# Substitutions in a minibinder against a Corynebacterium AMIN-like domain

The surface this binder covers on the AMIN-like domain-containing protein from Corynebacterium is made mostly of β-strands, with a few loop residues alongside, and it mixes charged side chains with hydrophobic ones. The binder is a 67-residue miniprotein. All structures and outcomes here are computed, so each verdict reflects a predicted interface and not a measured affinity.

Target sequence: MEPAKGSELRVIEARIGQHHGFDRLVIELSGHGRPGWTLKTTKQPFADGSGFPVEYSGKTALVVALHYISMPQRLRDGSFYDPPLRGNANGNAIQSVKDQGAFEAVHQYVLGLRDENPRYKINYLQSPPRVVIDVEKS

Starting binder sequence: GVKFPGDDFPIDVDMYDENNNFIESFALRSESMFKTLLKDYDDGKYKAVFKDKKGDVLETKEVEVNN

The predicted pose of the binder on its target:
């Protein structure tokens, strides 16, 4: 997915939900526009910034890279805002979620998936701006 | 319609299905956001537990989704 020009978006939280038939990760954004993204499965995911391996639970990882994401808000104490992750994976279709943060306008999440050949989809929705990833339970 | 317990956002919401299985938790930043997020749900009956930022339950409501 290509980002929309003029977008100004930041990640404000992510949440994991267990729905009938699928697990869902929602990445909620603040601001305006539309992010870009790339998705790939791999058994050996790496963090974009550090290049270190990312641990995950399950048989394969889904790497979700959101493009055209602004740097996190700098807080009063000089640190950067760290978006919370709500919910737990609990050994369902999504077995782990790692927020790898922003690097060079890319915000990366790594999802550990139970199935080696997972079925998943991604959508972008408004009000509020949010990226929604559904992974089917098999 | 769902009536919110107050004007002070954000409000945390825990969602459960009709069998009382926990689905997810999210923060509402406006009244209209709740209706929009429910459009993402399959039709059915749910329970919403609205909480303040201290985690205290403000209200529990049964919600039916008919998209």
């Amino acid at each position: 997915m290509e980002p929309a020009k003029g977008s100004e978006l930041r990640v404000i939280e992510a949440r994991i939900g267990q729905h009938h038939g699928f697990d869902r990760l929602v990445i909620e954004l603040s601001g305006h526009g539309r992010p870009g993204w790339t998705l790939k499965t791999t058994k050996q995911p790496f963090a974009d910034g550090s290049g270190f391996p990312v641990e995950y639970s399950g048989k394969t990882a889904l790497v979700v890279a959101l493009h055209y994401i602004s740097m996190p808000q700098r807080l009063r104490d000089g640190s950067f805002y760290d978006p919370p992750l709500r919910g737990n994976a609990n050994g369902n279709a999504i077995q782990s979620v790692k927020d790898q943060g922003a690097f060079e306008a890319v915000h990366q999440y790594v999802l550990g998936l139970r199935d080696e050949n997972p079925r998943y989809k991604i959508n972008y929705l408004q009000s509020p701006p949010r990226v929604v990833i559904d992974v089917e339970k098999s | 319609g769902v009536k919110f317990p107050g004007d002070d956002f954000p409000i945390d919401v825990d969602m459960y299905d009709e069998n009382n299985n926990f689905i997810e938790s999210f923060a509402l930043r406006s009244e209209s956001m709740f209706k929009t997020l429910l459009k993402d749900y399959d039709d059915g009956k749910y329970k919403a537990v609205f909480k303040d930022k201290k985690g205290d339950v403000l209200e529990t409501k049964e919600v039916e989704v008919n998209n």

Each candidate makes one substitution in the working design, the best binder up to that point, and is compared with it.

1. Phe26Ala removes an aromatic ring from the binder's second strand. The starting design has no reliable placement on the target, so Phe26 has no partners we can assign. Computed binding goes down. The alanine variant cannot be placed with confidence either, which leaves the loss unexplained.

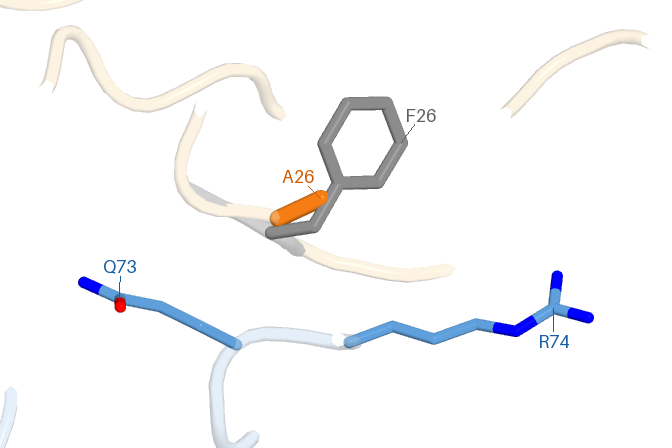
Phe26Ala, with the old binder overlaid on the new pose, showing the old side chain in gray, the new one in orange, and target Gln73 and Arg74 in blue. These views use one predicted model apiece and draw its polar contacts as dashes; some don't hold up in repeat predictions, and the text doesn't count them.

2. Leu37Tyr puts a larger, more polar side chain into the binder's helix, replacing a leucine whose contacts are unknown. The substitution is predicted to be harmful. The pose remains uncertain, and no contact can be blamed.

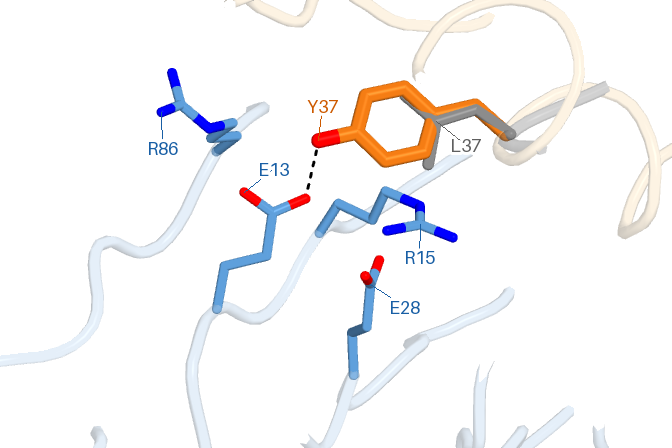
Leu37Tyr near target Glu13, Arg15, Glu28 and Arg86, with the old binder overlaid on the new pose.

3. Phe26Val exchanges the second-strand phenylalanine, still without defined partners, for a β-branched residue. This candidate comes out behind in the prediction. Valine generally suits strands, but here it yields no dependable binding mode.

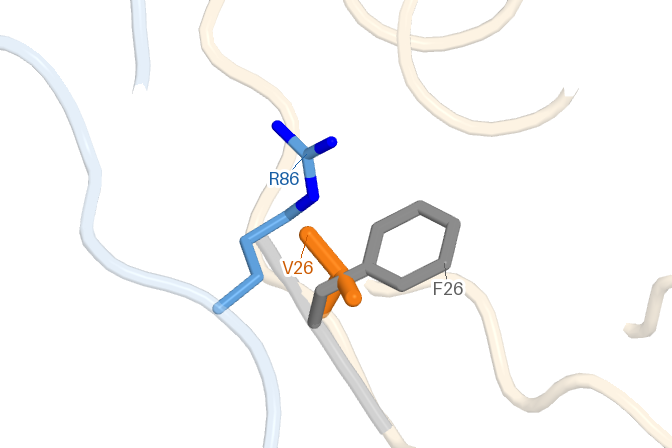
Phe26Val near target Arg86, with the old binder overlaid on the new pose.

4. Ala27Gln adds a long, polar side chain at the next strand position, where the alanine has no assignable contacts. Predicted affinity decreases. The complex is too uncertain to say why.

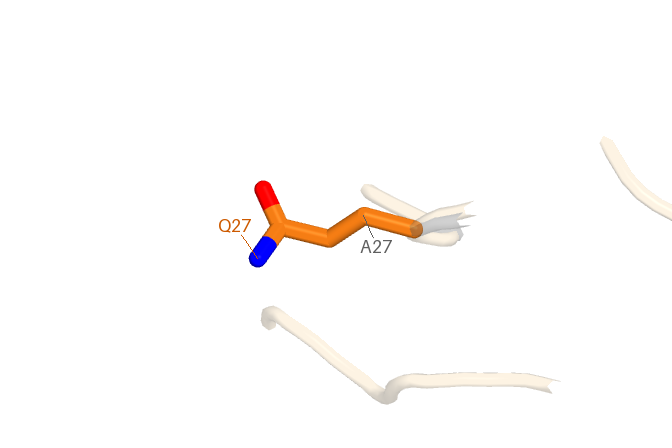
Ala27Gln, with the old binder overlaid on the new pose and no target residue near enough to draw.

5. Glu24Tyr trades a negative charge on the second strand for an aromatic ring. What the glutamate touches in the starting design is unresolved. The change is computed to be unfavorable, and the start remains the working design. Again there is no trustworthy pose to interpret.

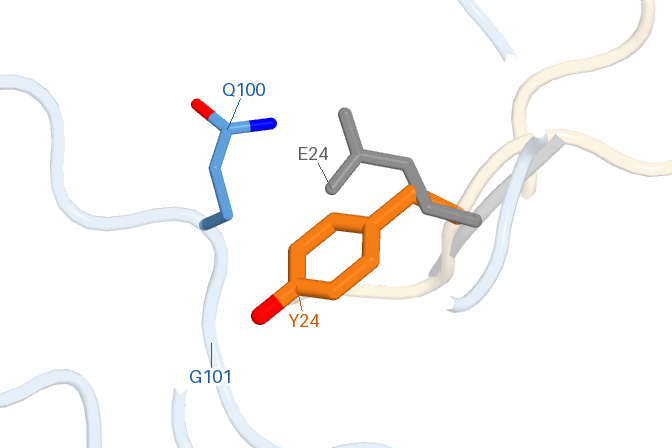
Glu24Tyr near target Gln100 and Gly101, with the old binder overlaid on the new pose.

6. Asp40Glu lengthens an acidic side chain in the helix by one methylene, at a position with no established contacts. Predicted affinity increases, and this becomes the working design. The binder now adopts a well-defined pose, in which Glu40 rests against target Leu125 and makes a backbone-mediated hydrogen bond with target Arg24. The extra reach may help, as may glutamate's greater preference for helices.

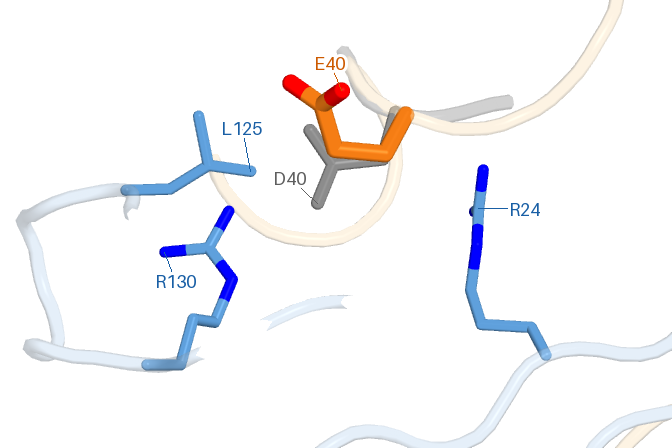
Asp40Glu with target Arg24, Leu125 and Arg130.

7. Glu24Asp shortens a second-strand acid that, in the working design, forms a salt bridge with target Arg15. Computed binding goes down sharply. The binder no longer has a reliable placement. Since the charge is unchanged, the likely problem is geometry: aspartate may fall short of the arginine, and it is also less at home in a strand.

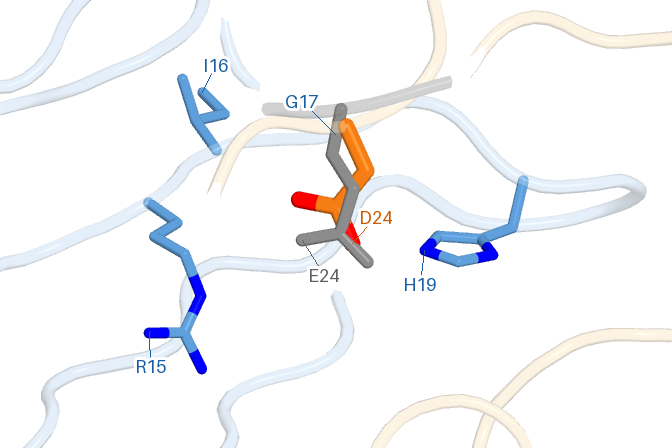
Glu24Asp with target Arg15, Ile16, Gly17 and His19.

8. Phe26Ala is now made with Glu40 present, where the phenyl ring lies against target Arg15. The substitution is predicted to be helpful and is carried forward. Ala26 only grazes Arg15, and contacts shift elsewhere. Binder Glu40 gains a salt bridge with Arg15, while binder Thr36 leaves target Ser127, meets Pro128 and gains a backbone hydrogen bond with Arg130. Packing is lost between binder Arg29 and target Ile12, and between binder Met33 and target Pro128. Removing the ring plausibly lets Arg15 pair with Glu40. That would also explain why alanine and valine bring no benefit while position 40 is the shorter aspartate.

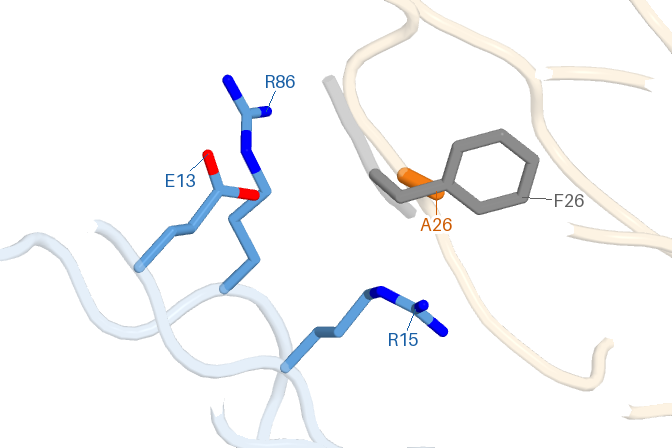
Phe26Ala with target Glu13, Arg15 and Arg86.

9. Arg29Tyr replaces a binder loop arginine that forms salt bridges with both Glu13 and Glu28 of the target. The candidate comes out far behind in the prediction. Its position on the target becomes uncertain, probably because a neutral ring cannot stand in for a positive charge shared by two carboxylates.

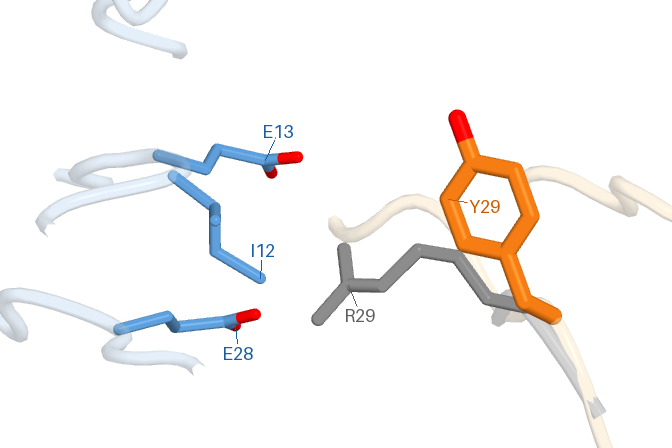
Arg29Tyr overlaid on the earlier design's pose, with target Ile12, Glu13 and Glu28.

10. Ala27His introduces an imidazole where the strand alanine just brushes target Arg86. This is computed to be strongly unfavorable. No credible pose remains, so crowding near the arginine is only a guess, though it fits the earlier result with glutamine.

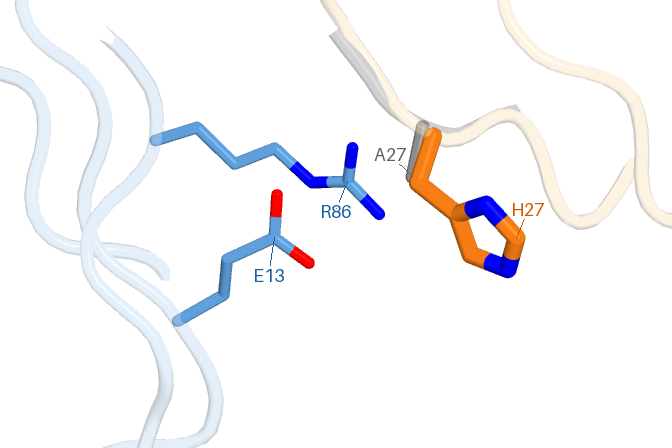
Ala27His overlaid on the earlier design's pose, with target Glu13 and Arg86.

11. Ile23Thr makes a second-strand residue smaller and more polar while keeping its β-branch. The isoleucine lies against target His19, and its main chain hydrogen-bonds to that of target Gln18. Predicted affinity decreases steeply. Threonine keeps both interactions, so the contacts alone do not explain the drop. It may simply bury less nonpolar surface against the histidine.

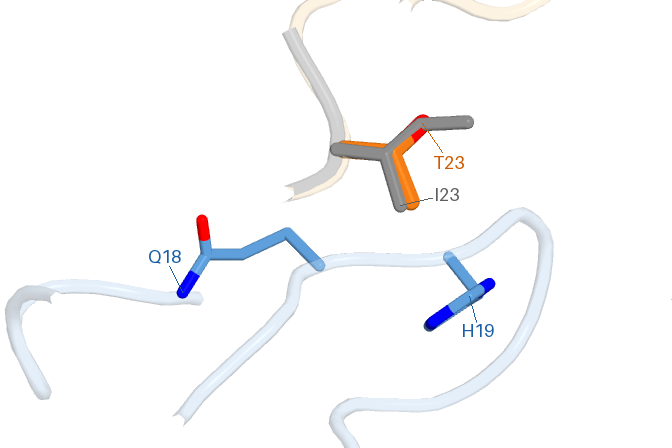
Ile23Thr with target Gln18 and His19.

12. Ser25Asp places a negative charge on the second strand, where the serine lightly touches target Arg15 and Arg86. The change is predicted to be very harmful. Despite the neighboring arginines, the binder loses its defined pose. The carboxylate may not fit the space, or aspartate may disturb the strand next to the already acidic binder Glu24.

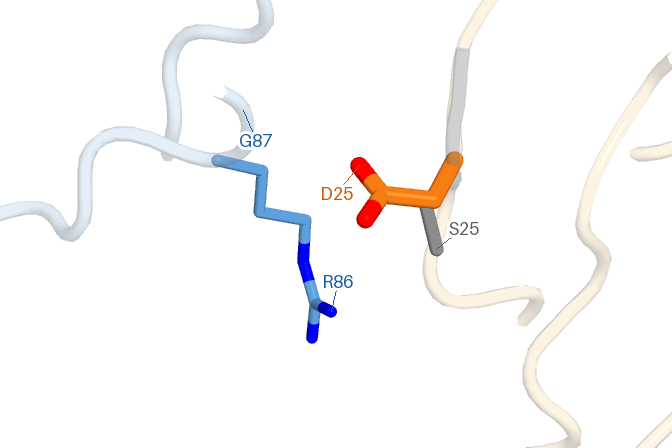
Ser25Asp overlaid on the earlier design's pose, with target Arg86 and Gly87.

13. Ile23Tyr puts an aromatic ring in place of the isoleucine that contacts target His19 and pairs with the Gln18 backbone. Computed binding goes down by a wide margin. Tyrosine retains those contacts, adds packing with Gln18 and hydrogen-bonds to His19. Binder Phe22 also comes against target Gln18 and Gly87, and binder Glu24 against target Gly17. The helix, however, loses the bond from Thr36 to target Arg130 and the salt bridge from Glu40 to target Arg15. Accommodating the ring seems to shift the binder, adding strand contacts at the expense of more valuable ones.

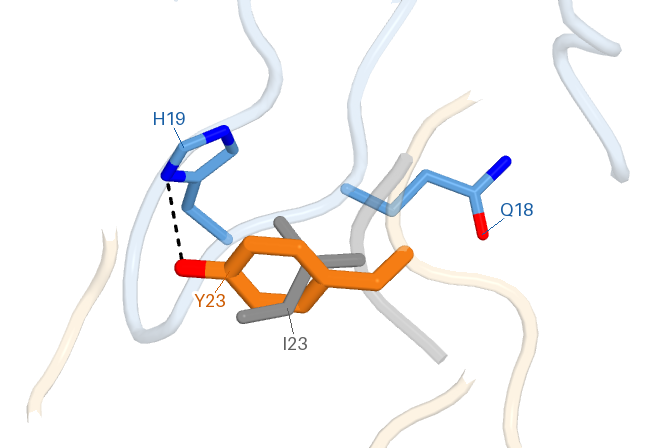
Ile23Tyr with target Gln18 and His19.

14. Ala26Trp installs the largest side chain where alanine makes only glancing contact with target Arg15. The result is computed to be highly unfavorable. The variant has no convincing placement, consistent with the idea that bulk here obstructs the pairing of binder Glu40 with Arg15.

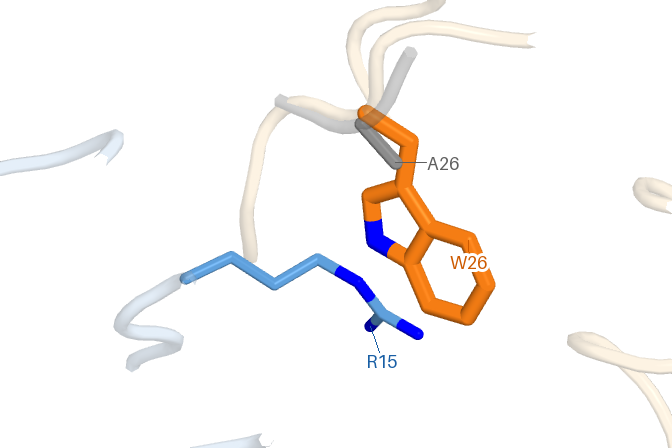
Ala26Trp overlaid on the earlier design's pose, with target Arg15.

15. Thr36Ala trims a helix residue that sits against target Pro128 and has a backbone hydrogen bond with target Arg130. The candidate comes out ahead in the prediction and becomes the working design. Alanine keeps the hydrogen bond and gives up the proline contact. That packing appears dispensable, and alanine probably supports the helix better than β-branched threonine does.

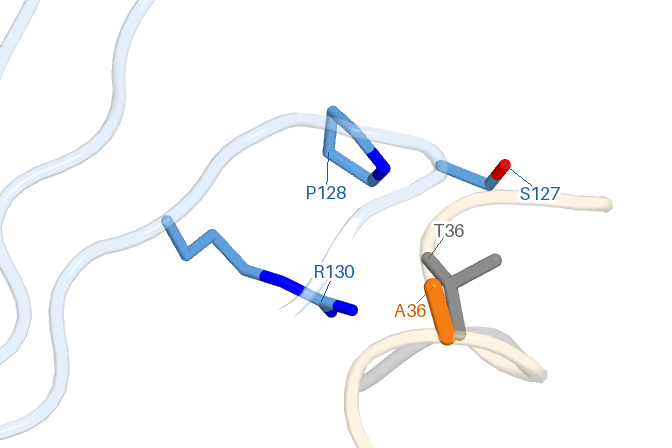
Thr36Ala with target Ser127, Pro128 and Arg130.

16. Ser25Asp is made in the Ala36 background, where the strand serine hydrogen-bonds to target Arg86. Predicted affinity decreases greatly, and the serine stays. The pose is once more unresolved. The same result in two backgrounds suggests that a small, neutral hydroxyl suits this spot better than a carboxylate.

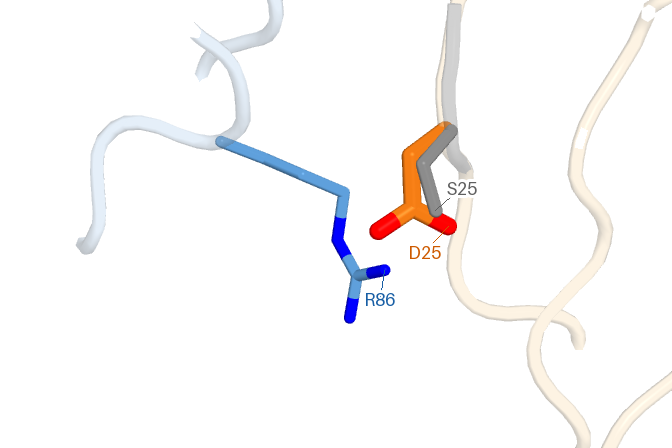
Ser25Asp overlaid on the earlier design's pose, with target Arg86.

The best design of the series is candidate 15, which carries Phe26Ala, Thr36Ala and Asp40Glu. It comes out far ahead of the start in the prediction, and its interface is modelled with confidence.

Final binder sequence: GVKFPGDDFPIDVDMYDENNNFIESAALRSESMFKALLKEYDDGKYKAVFKDKKGDVLETKEVEVNN

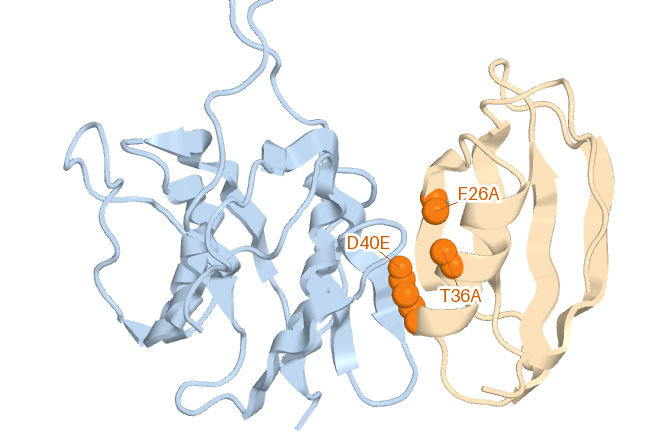
The whole final complex, with the target in pale blue, the binder in pale orange and the side chains that differ from the start as orange spheres.

Against this target, the predictions favor carefully placed charges of sufficient length. Binder Glu24 pairs with target Arg15, and binder Glu40 with target Arg15 and Arg130, while also making a backbone-mediated hydrogen bond with target Arg24. Glutamate is preferred to aspartate at both positions. Binder Arg29 supplies the positive charge for target Glu13 and Glu28. Binder Asp12 also forms a salt bridge with target Arg86, and binder Tyr41 lies against target His19, although no substitution tests either.

Around these charges, the predictions favor modest side chains on the binder: a hydrophobic isoleucine at 23, where the strand bonds to target Gln18 beside His19, a serine at 25 to hydrogen-bond with target Arg86, and alanines at 26, 27 and 36. The benefit of Ala26 appears only once Glu40 is present. The changes to avoid are shortening the glutamates, replacing Arg29 with a neutral ring, adding bulk at 26 or 27, putting threonine or tyrosine at 23, and placing aspartate at 25 merely because arginines are nearby.